Shaping a nanobody against a MaoC-like protein

The target is a MaoC-like domain-containing protein from a Phycisphaeraceae bacterium. Its site is a stretch of helices and loops where hydrophobic side chains lie beside acidic ones.

Target sequence: MKKKAAVYRYDEIDIGSVHSFTRTITHDDVLKFAELSGDLNPLHLSEVFGRSSQFGKNVVHGMLTASLFSTLLGMYCPGEKCLYLGQTLQFKMPLFYEETVKVKGTVVNKVDALNILTMKTEIFRDKDLIVSGEAQIQLID

Starting nanobody: QVQLQESGGGLVQAGGSLRLSCAASGSPISLYFTTWYRQAPGKQREWVATMSTGGTTAYASSVEGRFTLSRDNAKNTVYLQMNSLKPEDTAVYYCNLLRSRAEYWGQGTQVTVSS

This is the structural model for those sequences.
């Protein structure tokens, strides 16, 4: 895990720049997220329920997977000096316990008058797109 | 090694109440997500209710409002209070403890609700 947030000024961030990291989401992570969020839906927690579901086993909370965009923006780019304004999400495929994902952000637009970035945010398991969306972030100098 | 002992089942008339107990030994029960399941004859086992380690609860729609989970850490026991019982609640009820990479089951306790 990255231990120190990156520090970028607005003018240091180029359209087209790419930032990424990998993360394995464990069964323990799912239990912690269920505890934190209160989302105790048996689809995520009950082996009995997961086995009878359309997925054949438990699935990771979509919002737990998507929460990794917070790490992307807060630790990688833009890092320390930002305000996370908005995030769209599309859940494309299920993720299962103990799977490793790549979290990727691409700067696709900048609004210089407001110091706002738009980032395309994506999460992959190998070549499969699991979560997609866009983030808007304001840099604070 | 964690061991579970369920108790409190029995025969009760419709509209009545029972309290099931799941007593754990070998580890604090508060370290686990506790789940009750039930299985009626000829049916698949179904999820009834879950309590998180922090005490947050969730219930199946068929029992919501009638069943209540509680935990007594001093007795290392989780309870399922079952009120307004119906014949369709008749089943063997199983206690399950879940923690990362560890899962334990009780042997079950029979609940029979007569009309």
């Amino acid at each position: 895990m990255k231990k120190k947030a990156a520090v970028y000024r607005y003018d240091e961030i180029d359209i087209g720049s790419v930032h990424s990291f990998t993360r394995t989401i464990t069964h323990d992570d799912v239990l912690k997220f269920a505890e934190l969020s209160g989302d105790l839906n048996p689809l995520h927690l009950s082996e009995v329920f997961g086995r009878s579901s359309q997925f054949g086993k438990n699935v990771v909370h979509g919002m737990l997977t998507a929460s990794l965009f917070s790490t992307l923006l807060g630790m990688y780019c833009p890092g320390e000096k930002c305000l996370y304004l908005g995030q769209t999400l599309q859940f494309k495929m299920p993720l299962f316990y103990e799977e490793t994902v790549k979290v990727k952000g691409t700067v696709v637009n900048k609004v210089d008058a407001l110091n706002i970035l738009t980032m395309k945010t994506e999460i992959f398991r190998d070549k499969d797109l699991i979560v997609s969306g866009e983030a808007q972030i304001q840099l604070i100098d | 090694q964690v061991q579970l002992q369920e108790s409190g089942g029995g025969l009760v008339q419709a509209g009545g109440s029972l309290r099931l107990s799941c007593a754990a030994s070998g580890s604090p029960i508060s370290l686990y997500f506790t789940t009750w399941y039930r299985q009626a004859p000829g049916k698949q086992r179904e999820w009834v209710a879950t309590m998180s380690t922090g005490g947050t609860t969730a219930y199946a729609s068929s029992v919501e409002g009638r069943f209540t989970l509680s935990r007594d850490n001093a007795k290392n026991t989780v309870y399922l209070q079952m009120n307004s019982l119906k014949p369709e609640d008749t089943a063997v009820y199983y206690c399950n403890l879940l923690r990362s990479r560890a899962e334990y089951w009780g042997q079950g306790t029979q609940v029979t609700v007569s009309s």

The target's site includes helical H27, D28, L31, A34, E35, P42, L45 and V48, with G38, L40 and S46 in loops. Numbering runs sequentially along each chain, not by an antibody scheme. All structures and binding effects here, however plausible, are computed rather than measured. Each round changes the running best, initially the starting nanobody.

Problem. Is binding predicted to survive F33->Y/T50->Y, in CDR1 and CDR2, intact?

Solution. No, it weakens greatly, and the changes are dropped. Binder F33 originally rests against target L31, A34, L40 and L45, while T50 grazes target L40. The variant has no reliable pose. A hydroxyl may suit that hydrophobic patch poorly, or a ring may crowd position 50.

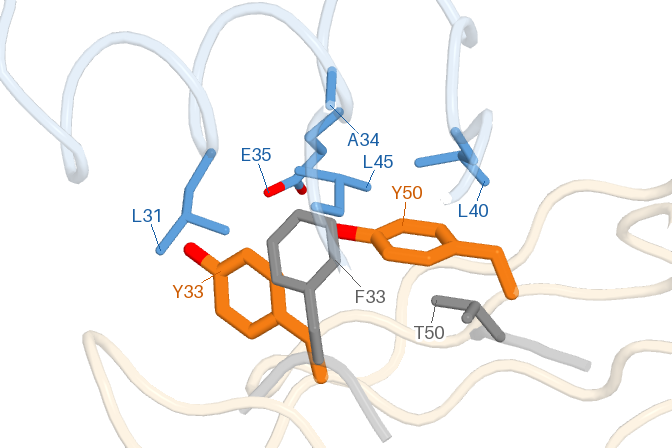
F33->Y/T50->Y near target L31, A34, E35, L40 and L45, with old side chains gray, new ones orange and target residues blue. Dashes in these pictures mark polar contacts in a single prediction; the text goes by what most predictions agree on, which may be fewer bonds.

Problem. Identify the impact of R99->S, in CDR3, on binding strength.

Solution. Predicted strength is essentially unaffected, so the running best stays. Both side chains only brush target H27 and L31, suggesting that the arginine contributes little. Binder S100 gains a hydrogen bond to target D28, without evident benefit.

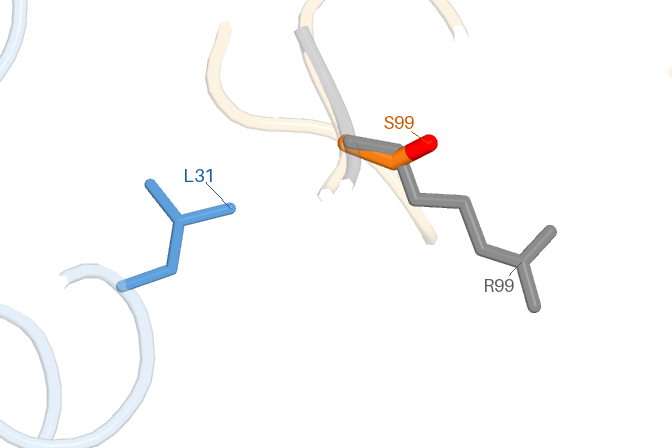
R99->S beside target L31.

Problem. S52->F/L98->A/R101->E, across CDR2 and CDR3: keep or toss?

Solution. Toss; predicted binding worsens. In a different pose, binder F52 lies against target L31, A34, E35, L40 and L45, but cannot make serine's hydrogen bond to E35. Binder A98 loses leucine's contact with target H27, and reversing the charge at 101 removes a salt bridge to target E98. The added packing apparently fails to repay these losses.

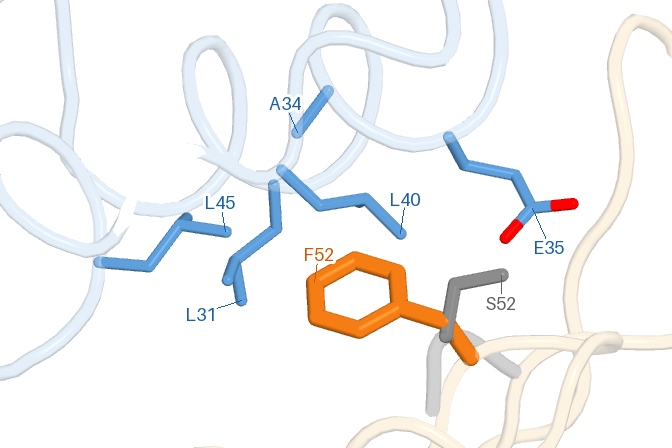
S52->F with target L31, A34, E35, L40 and L45.

Problem. Would F33->H/T50->K/L98->I, one change in each CDR, be preferred over the running best?

Solution. No, the running best is predicted to bind far better. The variant finds no dependable placement. Histidine and lysine bring polarity near the target's leucines, and isoleucine reshapes the side chain that meets target H27. Any of these could be responsible.

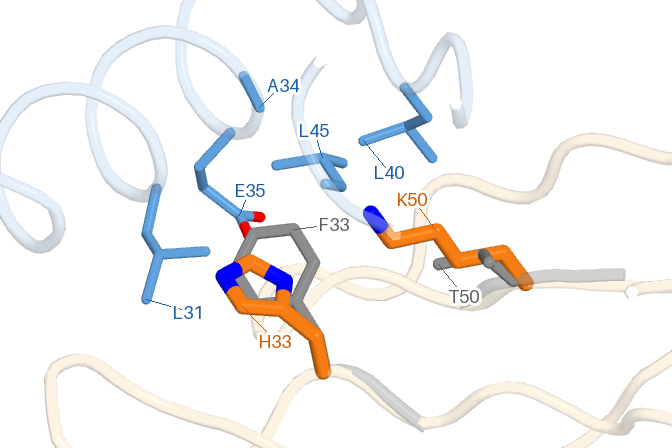
F33->H/T50->K, laid onto the earlier pose, near target L31, A34, E35, L40 and L45.

Problem. Does modelled binding survive T50->F/S52->N/G55->R, all in CDR2?

Solution. No, it weakens sharply, with no trustworthy pose, so the changes are discarded. Binder S52 originally bonds to target E35 and touches L40, while G55 has no steady partner. All three variants with a larger residue at 50 lose their pose, hinting at limited room beside target L40, though each carries other changes.

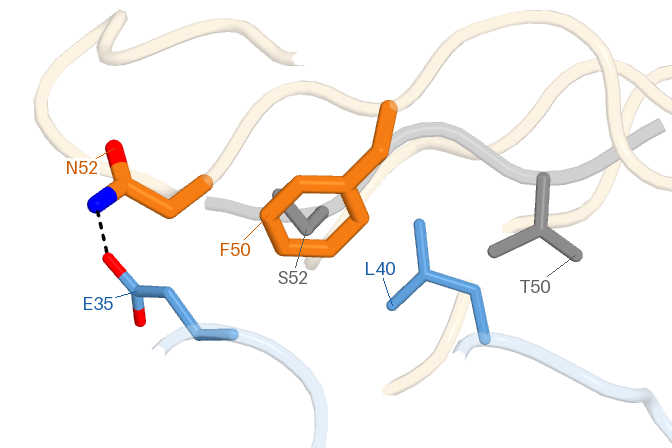
S52->N/T50->F near target E35 and L40.

Problem. Identify the impact of A58->F, in CDR2, on binding strength.

Solution. Predicted strength decreases greatly, and alanine stays. Its methyl group sits against target L40, whereas the phenylalanine variant has no convincing pose. This change comes alone, so the likely lesson is that an aromatic ring is too bulky here, even beside a hydrophobic partner.

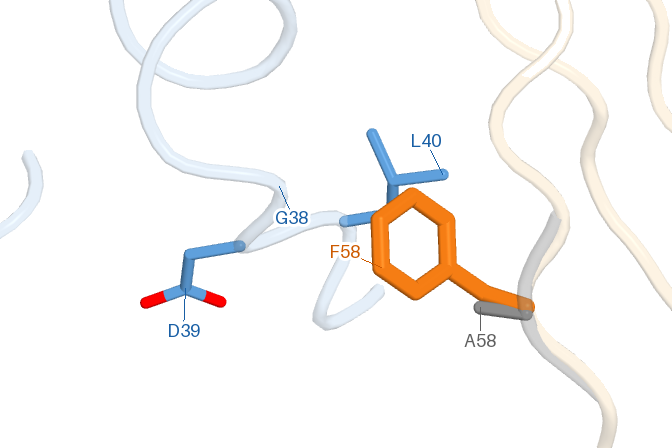
A58->F, laid onto the earlier pose, near target G38, D39 and L40.

Problem. A58->P/L98->E/R101->S, in CDR2 and CDR3: keep or toss?

Solution. Toss; computed binding is far worse and the pose uncertain. Proline may distort the backbone beside target L40, glutamate puts charge where leucine meets target H27, and serine cannot form the salt bridge to target E98. Their individual costs are unknown.

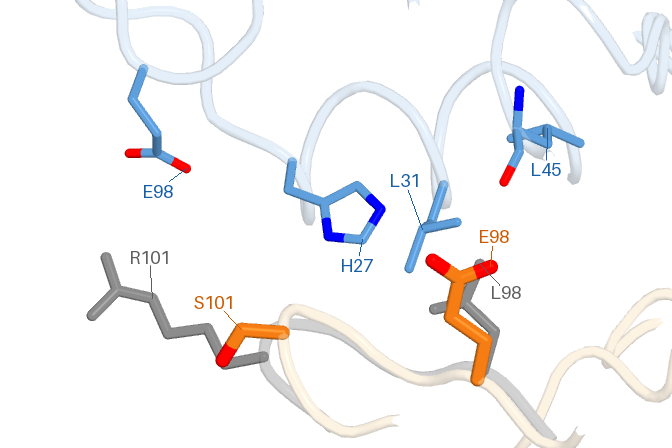
L98->E/R101->S, laid onto the earlier pose, near target H27, L31, L45 and E98.

Problem. Would T53->F, in CDR2, be preferred over the running best?

Solution. No, the running best is predicted to bind better. Binder T53 hydrogen-bonds to target E35 through both backbone and side chain. The variant cannot be placed with confidence, plausibly because a large nonpolar ring replaces a hydroxyl that the carboxylate uses.

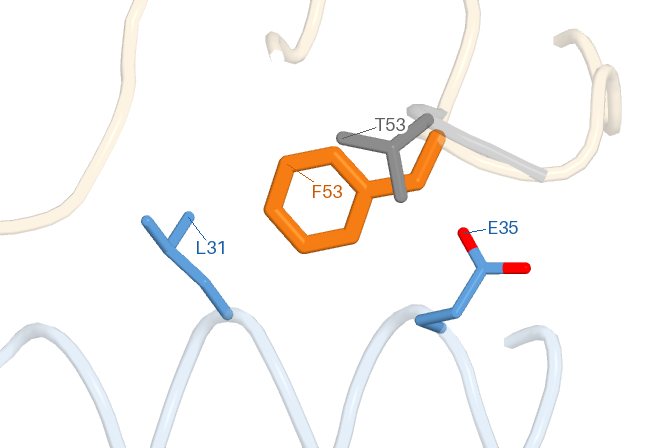
T53->F near target L31 and E35.

Problem. Is binding expected to survive T53->S/T56->S, in CDR2, intact?

Solution. Yes, about intact, but without a gain the running best stays. Binder S53 preserves the hydrogen bonds to target E35, suggesting that the hydroxyl matters more than threonine's methyl. At 56, packing against target L40 fades to a light touch on L40 and E35, at little apparent cost.

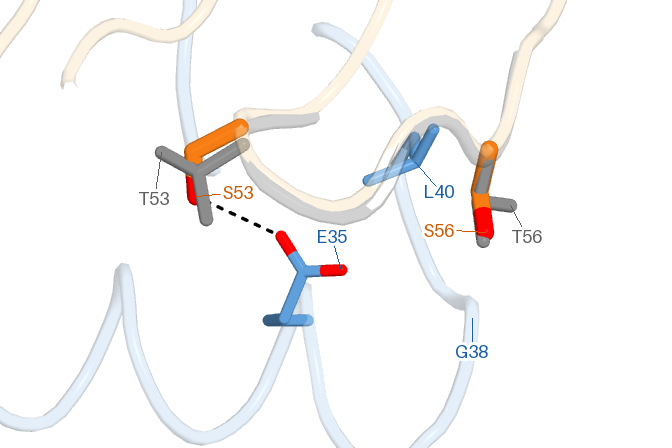
T53->S/T56->S with target E35, G38 and L40.

Problem. Identify the impact of G55->S/A58->I/L98->F, in CDR2 and CDR3, on binding strength.

Solution. Predicted strength decreases, and the changes are dropped. Position 55 still has no steady partner, and I58 still meets target L40. Binder F98 trades target H27 for L31 and L45, while binder F33 loses target A34. The new ring may intrude on the patch F33 uses, but its effect is not isolated.

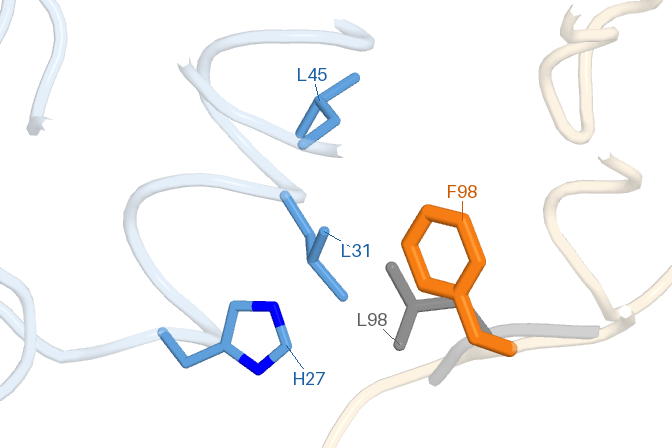
L98->F with target H27, L31 and L45.

Problem. G54->R/S100->D, in CDR2 and CDR3: keep or toss?

Solution. Keep; predicted binding improves, making this the running best. Binder G54 offers target E35 only a backbone hydrogen bond. R54 retains it, packs along the glutamate, bonds to its backbone and forms a salt bridge. Binder D100 touches target D28 as serine did, but brings like charges together. The arginine looks the likelier source of the gain, although neither change is tested alone.

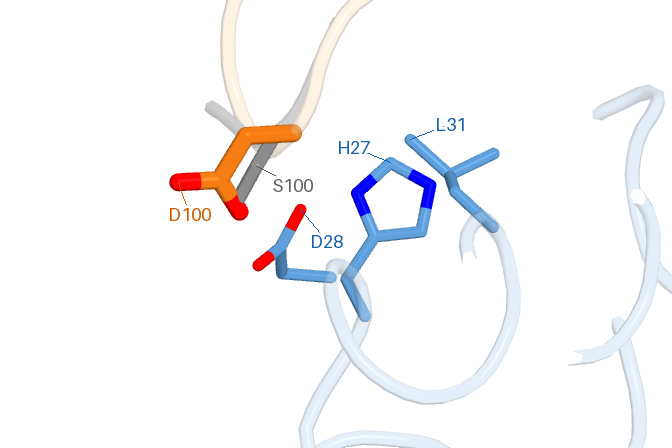
S100->D with target H27, D28 and L31.

Problem. Would L31->R/T56->K/R99->S, one change in each CDR, be preferred over the running best?

Solution. Yes, it is predicted to bind better, and all three changes carry forward. Binder K56 gives up threonine's packing on target L40 to reach G38 and hydrogen-bond to the backbone of E35. Lysine's length and charge seem suited to this acidic end of the helix. Binder position 31 has no steady contact before or after, and 99 remains peripheral. The contacts point to K56 without proving it responsible.

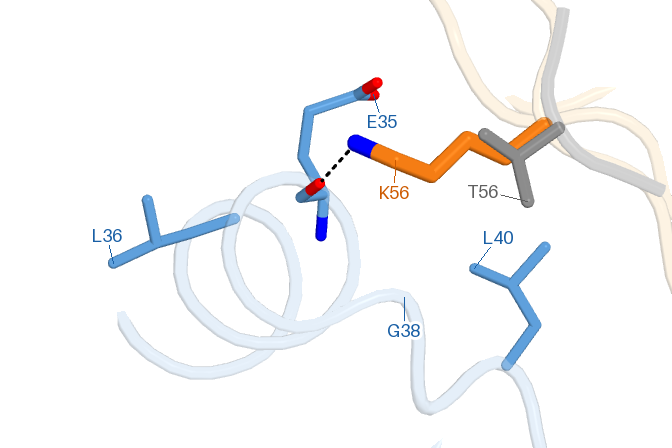
T56->K with target E35, L36, G38 and L40.

Problem. Does predicted binding survive T53->N/D100->R, in CDR2 and CDR3, intact?

Solution. No, it weakens greatly, and both are discarded. Binder N53 keeps the backbone hydrogen bond to target E35 but loses the side-chain one. R100 removes the like-charge pairing with target D28, yet only packs against it, forming no salt bridge. Binder F33 picks up target L40 and K56 bonds to the backbone of target L36, to no avail. The lost hydroxyl is a plausible cause, consistent with the phenylalanine and serine variants at 53, but R100 may share the blame.

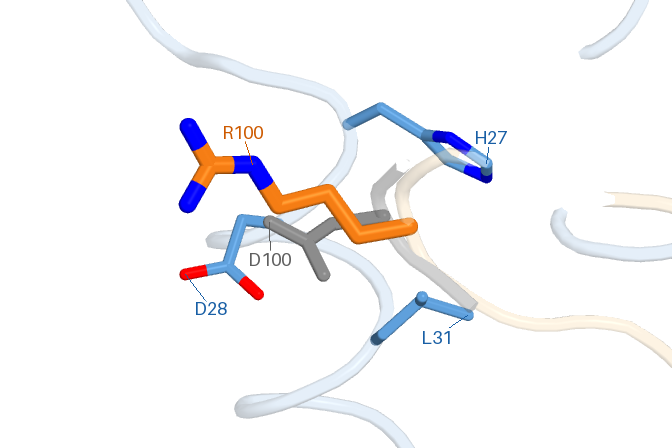
D100->R with target H27, D28 and L31.

Problem. Identify the impact of L98->V, in CDR3, on binding strength.

Solution. Predicted strength decreases, so leucine stays. It packs against target H27, whereas the shorter valine only skims H27 and L31. This lone change suggests that reach and shape matter here beyond simple hydrophobicity.

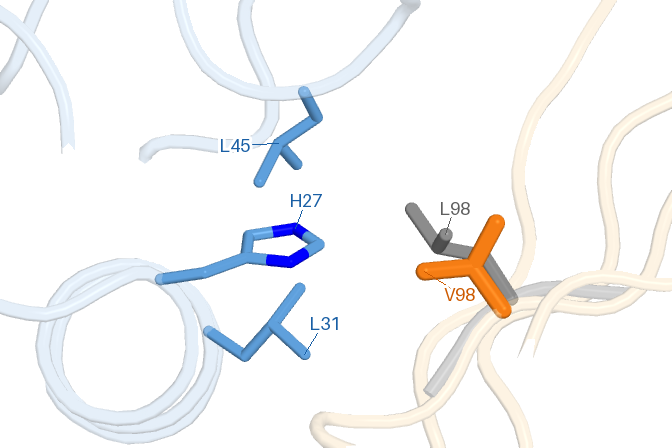
L98->V with target H27, L31 and L45.

Problem. S99->A, in CDR3: keep or toss?

Solution. Keep; predicted binding improves, giving a new running best. Alanine, like serine, just grazes target H27 and L31. Binder F33 regains its packing on target L40, but that also happens in the much poorer T53->N/D100->R variant. The contacts do not really explain this gain.

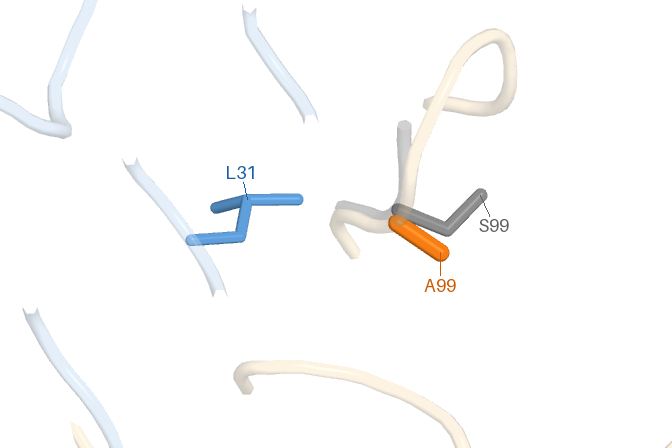
S99->A beside target L31.

That design is the overall best, carrying L31->R/G54->R/T56->K/R99->A/S100->D relative to the start. It is predicted to bind far better than the starting nanobody, with moderate confidence in its interface.

Final sequence: QVQLQESGGGLVQAGGSLRLSCAASGSPISRYFTTWYRQAPGKQREWVATMSTRGKTAYASSVEGRFTLSRDNAKNTVYLQMNSLKPEDTAVYYCNLLADRAEYWGQGTQVTVSS

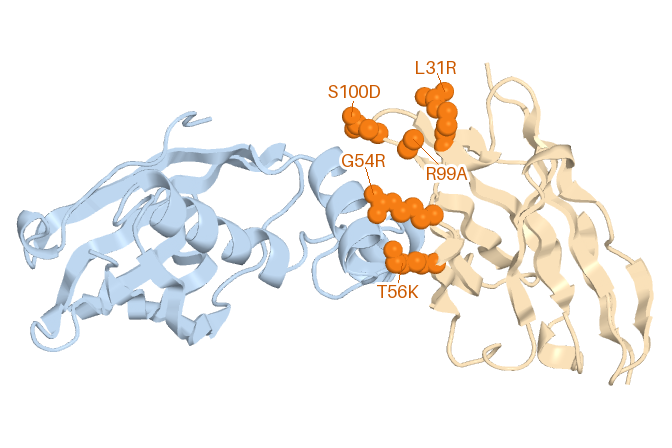
The final complex, with the target pale blue, the binder pale orange and side chains that differ from the start as orange spheres.

The predictions favor surrounding target E35 with hydrogen-bond donors and positive charge: serine at binder 52, a small hydroxyl side chain at 53, and R54 and K56, both salt-bridged to E35 in the final model. They favor F33 on the hydrophobic patch of target L31, A34, L40 and L45, small A58 against target L40, L98 reaching target H27, and alanine over serine at 99. Aspartate at 100 is tolerated despite target D28. The framework contacts are never varied: binder Y37 bonds to target S46, W47 meets P42, and Y37, R45 and W105 pack around V48.

The predictions disfavor an aromatic ring at 53 or 58 and valine at 98. Less certainly, since these changes come only in combinations, they argue against enlarging 50 or 52, making 33 more polar, or removing the hydroxyl at 53 even for another polar group.